# Designing a minibinder against a GNAT family N-acetyltransferase

The target is a GNAT family N-acetyltransferase from Enterobacterales.

Target sequence: MKQLSKYIELYRPPHLHLRIQDEADAPDIFTLVQSEQQRLSQTLPWPMSVRHQNDTLNTIKQNRQLFAQGTSAVYVIRWDGKIAGIVGFNTIDGDEAVIGYWIASAFEGKSVAYNAVSALVDWYAKEGELKTFIIKCSVENPRSNRLAQRLGFYFHHLEPQGEKIGQRFLDQNIYYYSPSDKSAG

Starting binder: GKIIEKPDGQVIFLVNKKDILEEKEDLLKFRLAGSTFIVKLKGEEGVIHKYRYDPERYPPNEQYLVTRDQIKDVSDGILVIRAQKVVSQFSAQ

Modelled complex:
Amino acid sequence: MKQLSKYIELYRPPHLHLRIQDEADAPDIFTLVQSEQQRLSQTLPWPMSVRHQNDTLNTIKQNRQLFAQGTSAVYVIRWDGKIAGIVGFNTIDGDEAVIGYWIASAFEGKSVAYNAVSALVDWYAKEGELKTFIIKCSVENPRSNRLAQRLGFYFHHLEPQGEKIGQRFLDQNIYYYSPSDKSAG
Amino acid sequence: GKIIEKPDGQVIFLVNKKDILEEKEDLLKFRLAGSTFIVKLKGEEGVIHKYRYDPERYPPNEQYLVTRDQIKDVSDGILVIRAQKVVSQFSAQ
């Protein structure tokens, strides 16, 4: 609980700002998800279920409750001051965390996901809270697999039918990254 | 035991006490439906992590929000846990 204040906000010049998702973000996030709904639904299971701003607000409330418990941390990405997407830890379990993200189409091609995930990992590893970071990538998503590898994550195992999107079950490649002690960053 | 999933995301775990692997004031570990579940409480609030594989080697697959008063010991050797499934907003895009 008392460690939460140091994980509220990170600036990583020149472009990147991460801030814990807040209820005031609900209108902007809802609007962005609605405008991106079909594209995001190709790789994520949840966007088609977001139909009202109150759905987004309720999700934010859950995420803030999980952040207060130390079991999740969900950040709004701002790139040059504009909302560019979401990055964070879907789950935090002991000193391990599963990373997730999505980037708005207007911000593709700018390495936003790379910079956001790298900054998040460096931040939490340096403070000594987390030692192992995990990215789960659909085997059918070459972009996310390449990003995990570019970030220095290594393939750990295949999880059969790790995720369901619509009526399709997708296998996932599970990637791990363990920075060495606090000097490795 | 049995897991009952409702359309609104409520989940009811019916846990036979013989399948409880560890029980402490703020921690409950049990097997159910081929998976391991670990409940961790902090005060009145908590989370449940579902592990398809060995929790000492693999990350959790799902998580649920729970409160202490939703964990009920009933008289026929069954522990009833009422929880809310957390739908992950994102995975790797």
């Amino acid at each position: 609980m008392k460690q939460l204040s140091k994980y509220i906000e990170l600036y990583r010049p020149p472009h990147l700002h991460l801030r814990i998702q807040d209820e005031a973000d609900a209108p902007d996030i809802f609007t962005l998800v609605q405008s991106e709904q079909q594209r995001l639904s190709q790789t994520l299971p949840w966007p088609m279920s977001v139909r009202h701003q109150n759905d987004t607000l309720n999700t934010i409330k859950q995420n803030r409750q999980l952040f207060a418990q130390g079991t999740s941390a969900v950040y709004v990405i701002r790139w040059d001051g504009k909302i560019a997407g979401i990055v964070g830890f879907n789950t935090i379990d002991g000193d391990e965390a599963v990373i997730g993200y999505w980037i708005a189409s207007a911000f593709e091609g700018k390495s936003v996901a790379y910079n956001a995930v790298s900054a998040l990992v460096d931040w939490y590893a340096k403070e000594g809270e987390l030692k192992t970071f995990i990215i789960k990538c659909s085997v059918e998503n070459p972009r996310s697999n390449r990003l995990a590898q570019r970030l220095g994550f290594y393939f750990h195992h295949l999880e059969p039918q790790g995720e369901k999107i619509g009526q399709r079950f997708l296998d996932q490649n599970i990637y791990y990254y363990s920075p060495s002690d606090k000097s490795a960053g | 035991g049995k897991i009952i999933e409702k359309p609104d995301g409520q989940v009811i775990f019916l846990v036979n006490k013989k399948d409880i692997l560890e029980e402490k004031e703020d921690l409950l570990k049990f097997r159910l439906a081929g998976s391991t579940f670990i409940v961790k409480l902090k005060g009145e609030e908590g989370v449940i992590h579902k592990y398809r594989y060995d929790p000492e080697r693999y990350p959790p697959n799902e998580q649920y929000l729970v409160t202490r008063d939703q964990i009920k010991d009933v008289s026929d050797g069954i522990l009833v846990i009422r929880a809310q499934k957390v739908v992950s907003q994102f995975s790797a895009q």

All structures and binding effects described here come from computation rather than measurement.

## The face against the target's Gln62–Leu66 helix

The first variant changes binder leucine 65 to lysine, valine 86 to glutamate and glutamine 89 to serine. Predicted affinity, relative to the starting design, decreases sharply. Originally, Leu65 and Val86 both rest on target Leu66, while Gln89 lies against target Trp46 and Thr59. Charges may suit that leucine poorly, but the variant cannot be placed reliably on the target, and no single change can be blamed.

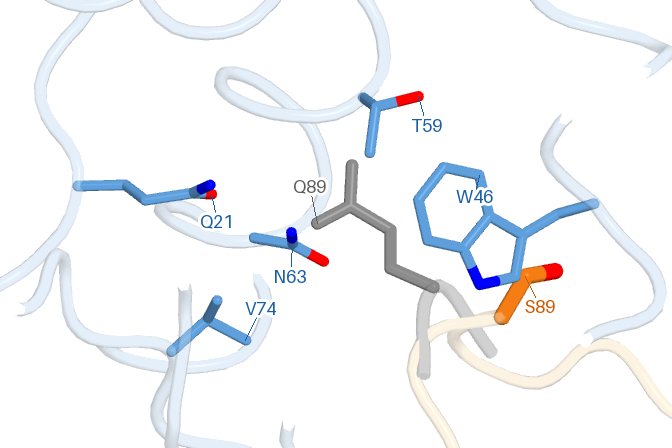
Glutamine 89 to serine, with the old side chain gray, the new one orange, and target residues, including Trp46 and Thr59, blue. Only one of the repeated predictions is pictured each time, with dashes for its possible hydrogen bonds; the text counts only contacts that most of the models share.

With the starting design again as baseline, changing leucine 65 to proline lowers predicted affinity. Leu65 sits in a binder strand, against target Gln62, Gln65 and Leu66. Proline lacks a backbone NH and could distort that strand, although the modelled complex is too uncertain to show this.

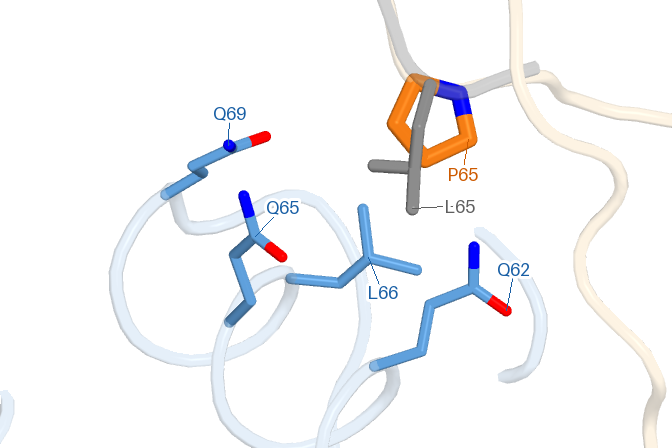
Leucine 65 to proline, beside target Gln62, Gln65, Leu66 and Gln69.

## The strands facing target Asn90–Asp93

Following a change of binder histidine 49 to glutamine, the complex shows greatly improved predicted binding. At this strand position, histidine leans on target Asp93, whereas glutamine hydrogen-bonds to the backbone of target Ile92. Nearby, binder Val47 gains contact with target Leu66, and binder Gln63 bonds to the backbone of target Thr71. The flexible amide may let the sheet settle more comfortably than the ring does. This becomes the best design so far.

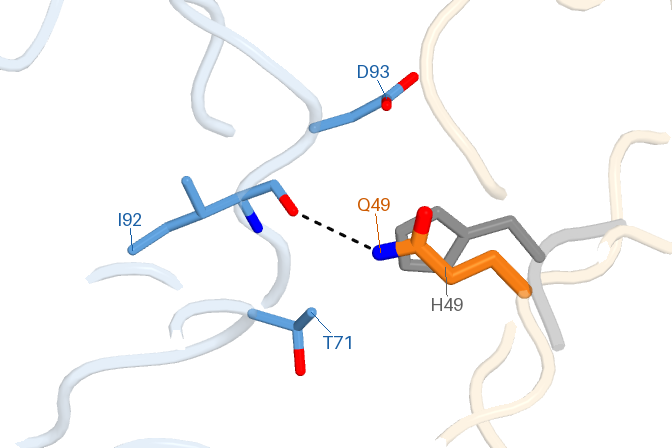
Histidine 49 to glutamine, beside target Thr71, Ile92 and Asp93.

Should the binder also carry glutamine 63 to lysine, its affinity is predicted to fall steeply. From its strand, Gln63 hydrogen-bonds to target Thr71 and the Asn90 backbone, and rests against target Thr91. Lysine retains only the Asn90 bond, and binder Gln49 loses its own bond too. An amide both donates and accepts hydrogen bonds, which probably suits this network better than a charged group that only donates. Gln63 stays.

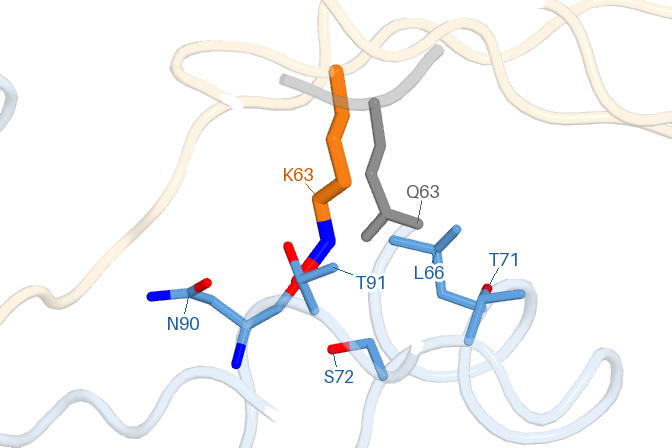
Glutamine 63 to lysine, among target Thr71, Ser72, Asn90 and Thr91.

## The binder's tail and the pocket around target Val74

With leucine 32 to valine, tyrosine 53 to lysine and phenylalanine 90 to isoleucine in place, the binder is predicted to bind better. Position 32, in a strand, has no lasting target contact either way. Loop residue 53 goes from leaning on target Glu159 to forming a salt bridge with it. In the tail, Ile90 occupies the same pocket as phenylalanine, lined by target Val74, Ile86, Gly88, Asn90 and Gly100, gaining target Phe89 and giving up Tyr101. The contributions cannot be separated here, and all three changes carry forward.

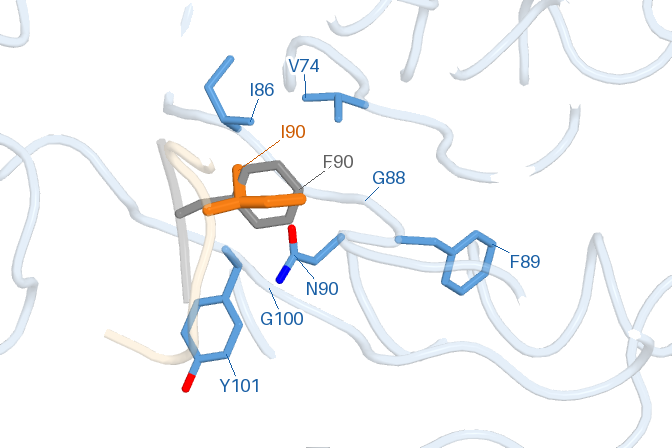
Phenylalanine 90 to isoleucine, among target Val74, Ile86, Gly88, Phe89 and Gly100.

Within the binder's tail, changing serine 88 to threonine increases predicted affinity. Both hydroxyls hydrogen-bond to target Asn90, but threonine also nestles against it and adds a backbone bond to target Asn63. Elsewhere, binder Lys42 and Gln63 gain bonds to target Gln69 and Ser72, respectively. The extra methyl plausibly adds surface and steadies the tail. Thr88 joins the best design so far.

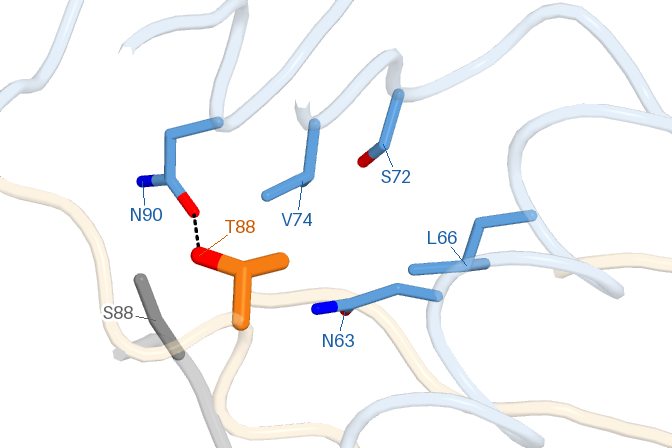
Serine 88 to threonine, near target Asn63, Leu66, Ser72 and Asn90.

The next variant changes lysine 42 to arginine, glutamine 89 to phenylalanine and glutamine 93 to valine. Modelled affinity decreases sharply against the best design so far. Arg42 only grazes target Gln69, to which lysine was bonded. Phe89 touches more of the target but gives up a hydrogen bond to its Thr59. At the binder's tip, Val93 loses glutamine's contacts with target Thr43, Trp102 and Ile103. Added hydrophobic surface apparently fails to repay the lost polar contacts, though no one change is isolated.

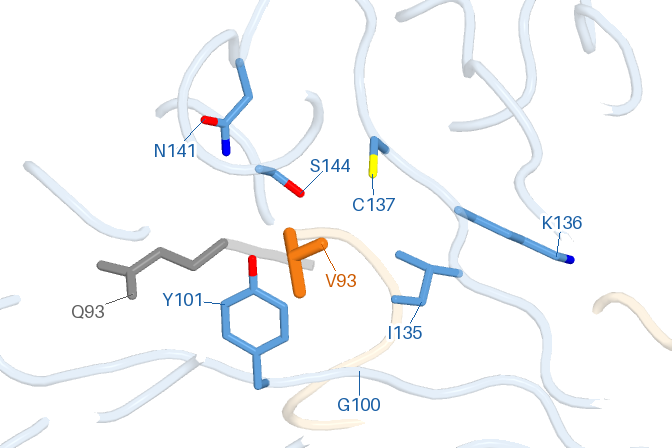
Glutamine 93 to valine, near target Tyr101, Asn141 and Ser144.

Against the same baseline, changing valine 87 to asparagine, threonine 88 to serine and isoleucine 90 to phenylalanine greatly lowers predicted affinity. Binder Asn87 gains backbone bonds to target Thr59 and Gln62, where valine made little contact, while Ser88 loses the bond to target Asn63. Phe90 touches the same pocket residues as isoleucine. Undoing the favorable threonine probably contributes, but the other changes may matter too.

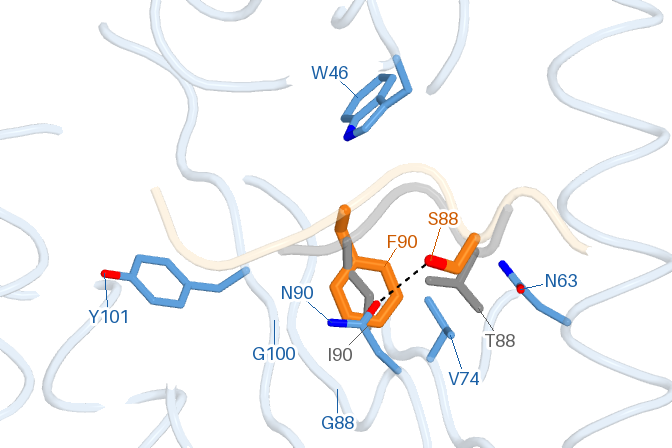
Isoleucine 90 to phenylalanine and threonine 88 to serine, with target Asn63, Val74, Asn90 and Tyr101.

Following isoleucine 90 to glycine alone, the complex shows severely impaired binding in the prediction. With no side chain in the pocket, this position has only a backbone bond to target Asn90, and binder Val86 and Thr88 also lose contacts. An empty pocket and a more flexible tail are the likely costs.

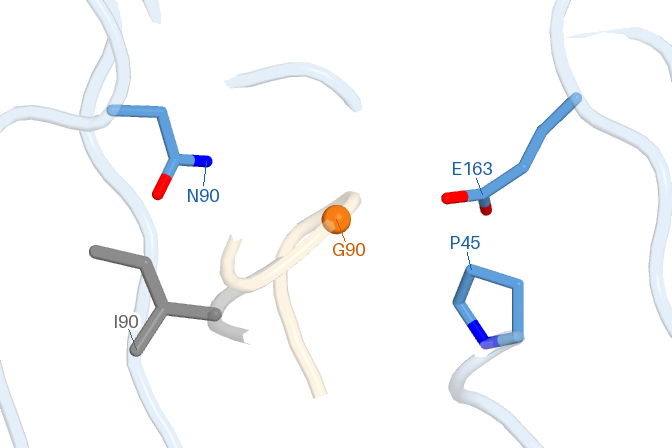
Isoleucine 90 to glycine, with the old binder overlaid on the new pose, near target Pro45, Asn90 and Glu163.

Should the binder instead carry isoleucine 90 to tyrosine, its affinity is expected to fall a long way. Tyrosine reaches target Trp46 and Trp102 but no longer lies against target Gly88 and Phe89, and binder Thr88 loses its bond to target Asn63. The long, polar-tipped ring seems to fit differently enough to disturb its neighbors. Ile90 stays.

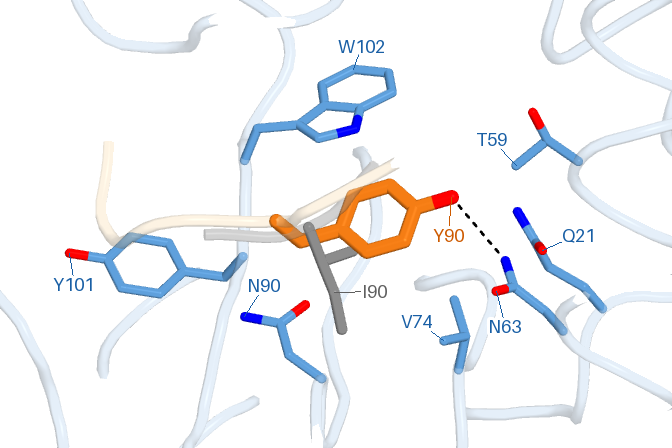
Isoleucine 90 to tyrosine, with target Asn63, Val74, Tyr101 and Trp102.

## The loop at target Glu159, and the pocket again

With lysine 53 changed back to tyrosine, the binder is predicted to bind about as well as the best design so far. The salt bridge to target Glu159 gives way to simple contact, but binder Arg52 now pairs with that glutamate, which may compensate. Lys53 is retained, yet looks dispensable, suggesting that the earlier triple change owed its gain more to position 90 or 32.

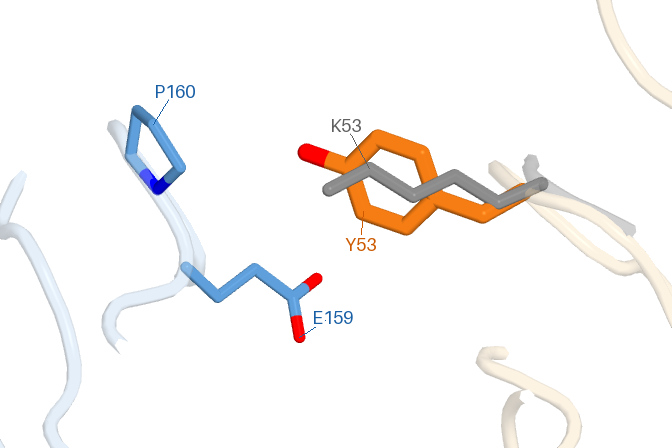
Lysine 53 to tyrosine, beside target Glu159 and Pro160.

Within the tail, changing isoleucine 90 to valine does not appreciably alter predicted affinity. Valine keeps most of the pocket contacts, exchanging target Phe89 for target Val87. Set beside glycine and tyrosine, this suggests a preference for a compact, branched hydrophobic side chain, with a carbon's worth of latitude. The design keeps isoleucine.

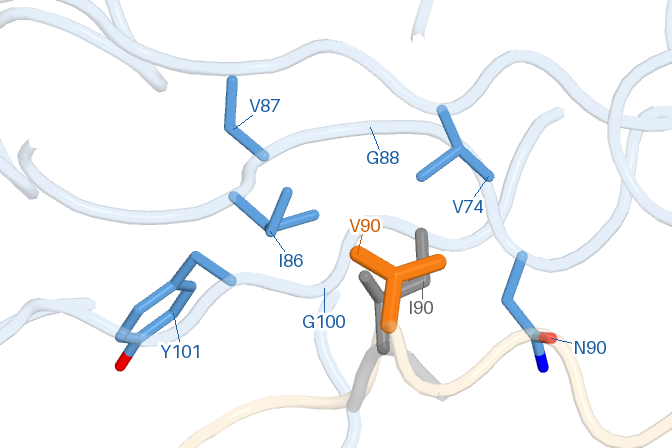
Isoleucine 90 to valine, among target Val74, Ile86, Val87, Gly88 and Gly100.

After a change of lysine 53 to arginine, computed affinity is maintained at about the level of the best design so far. Arginine forms the same salt bridge with target Glu159, and other contacts are undisturbed. Either cation seems to serve, and lysine remains.

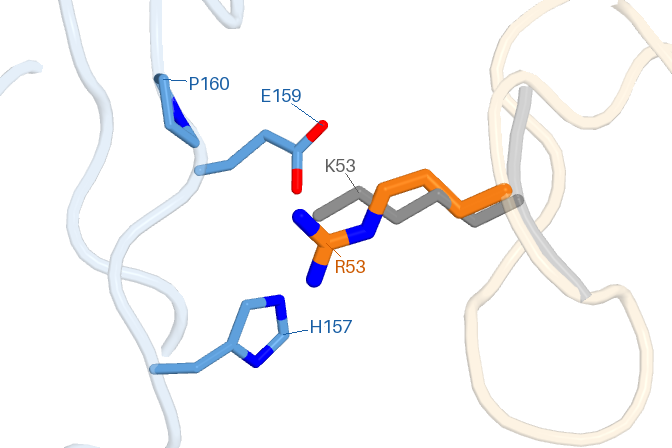
Lysine 53 to arginine, beside target His157, Glu159 and Pro160.

## Across the sheet, tail and loops

With the same baseline, changing glutamine 49 to methionine keeps predicted affinity roughly level. Methionine gives up the bond to target Ile92 and lies against target Thr71 and Thr91. Binder Lys40 loses its salt bridge to target Asp93, while binder Arg52 gains one to target Glu159. Glutamine's hydrogen bond therefore appears replaceable, and its advantage over histidine may lie in the flexible shape it shares with methionine. Gln49 is kept.

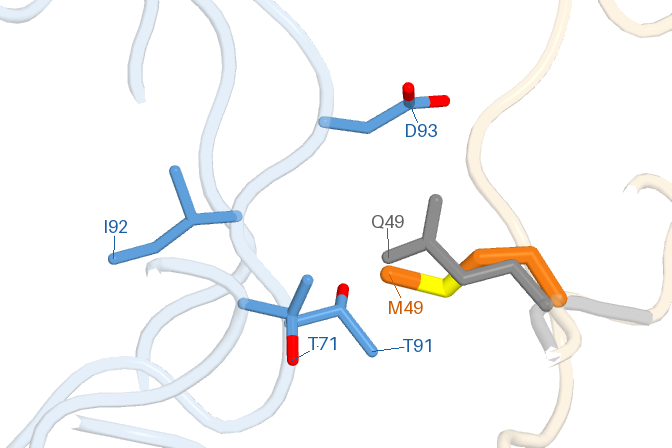
Glutamine 49 to methionine, beside target Thr71, Thr91, Ile92 and Asp93.

Following glutamate 44 to aspartate, isoleucine 90 to phenylalanine and glutamine 93 to asparagine, the complex shows much weaker predicted binding. Binder loop position 44 makes no consistent contact in either form, and Phe90 still occupies the pocket. The shorter Asn93 bonds to target Thr43 but loses target Tyr101, Trp102, Ile103 and Asn141. Lost reach at the tip is a reasonable explanation, although the phenylalanine may share responsibility.

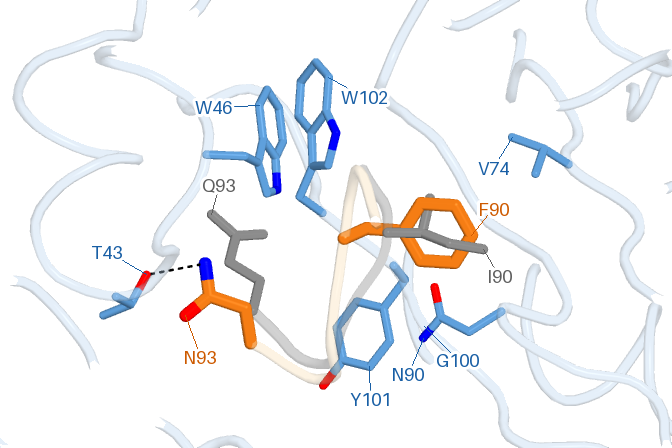
Isoleucine 90 to phenylalanine and glutamine 93 to asparagine, with target Thr43, Val74, Tyr101 and Trp102.

Should the binder carry arginine 57 to lysine, its affinity is predicted to hold about steady. Either side chain merely brushes target Tyr176 from this loop, so a swap that preserves the charge probably has little to disturb. Arg57 stays.

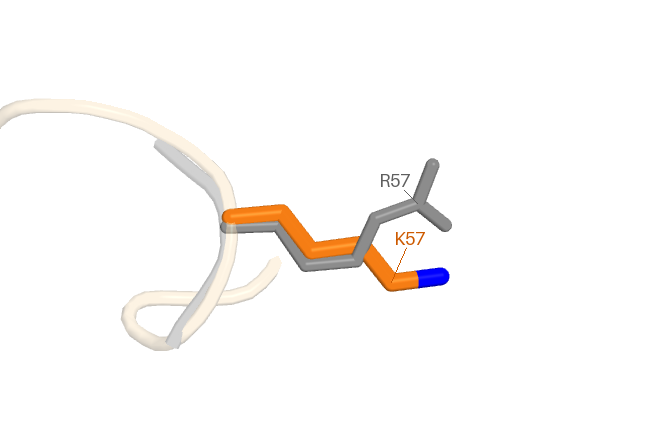
Arginine 57 to lysine, with no target residue near enough to draw.

## The whole interface

The best design overall carries leucine 32 to valine, histidine 49 to glutamine, tyrosine 53 to lysine, serine 88 to threonine and phenylalanine 90 to isoleucine. It is predicted to bind far better than the start, with a confidently modelled interface.

Final binder: GKIIEKPDGQVIFLVNKKDILEEKEDLLKFRVAGSTFIVKLKGEEGVIQKYRKDPERYPPNEQYLVTRDQIKDVSDGILVIRAQKVVTQISAQ

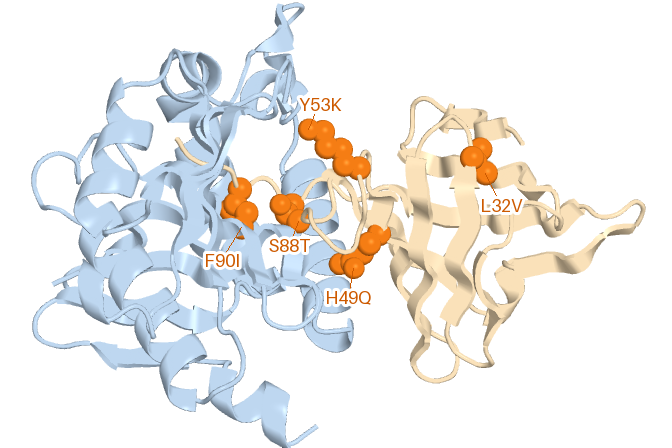
The final complex, with the target pale blue, the binder pale orange, and side chains that differ from the start as orange spheres.

In the binder's tail, the predictions favor isoleucine or valine at position 90, in the pocket at target Val74 and Ile86, and threonine over serine at 88, against target Asn90. Glycine and tyrosine at 90 are strongly disfavored. Glutamines at 89 and 93 look worth keeping, and phenylalanine at 90 worth avoiding, though that evidence comes only from combined changes.

On the binder's sheet, the predictions favor glutamine over lysine at 63, bridging target Thr71 and Asn90, and a flexible, uncharged glutamine or methionine at 49. Against the target helix, they favor keeping Leu65 and avoiding proline there; charges at 65 and 86 are suspect but untested alone. The loop near target Glu159 is more permissive, accepting lysine, arginine or tyrosine at binder position 53 and either arginine or lysine at 57.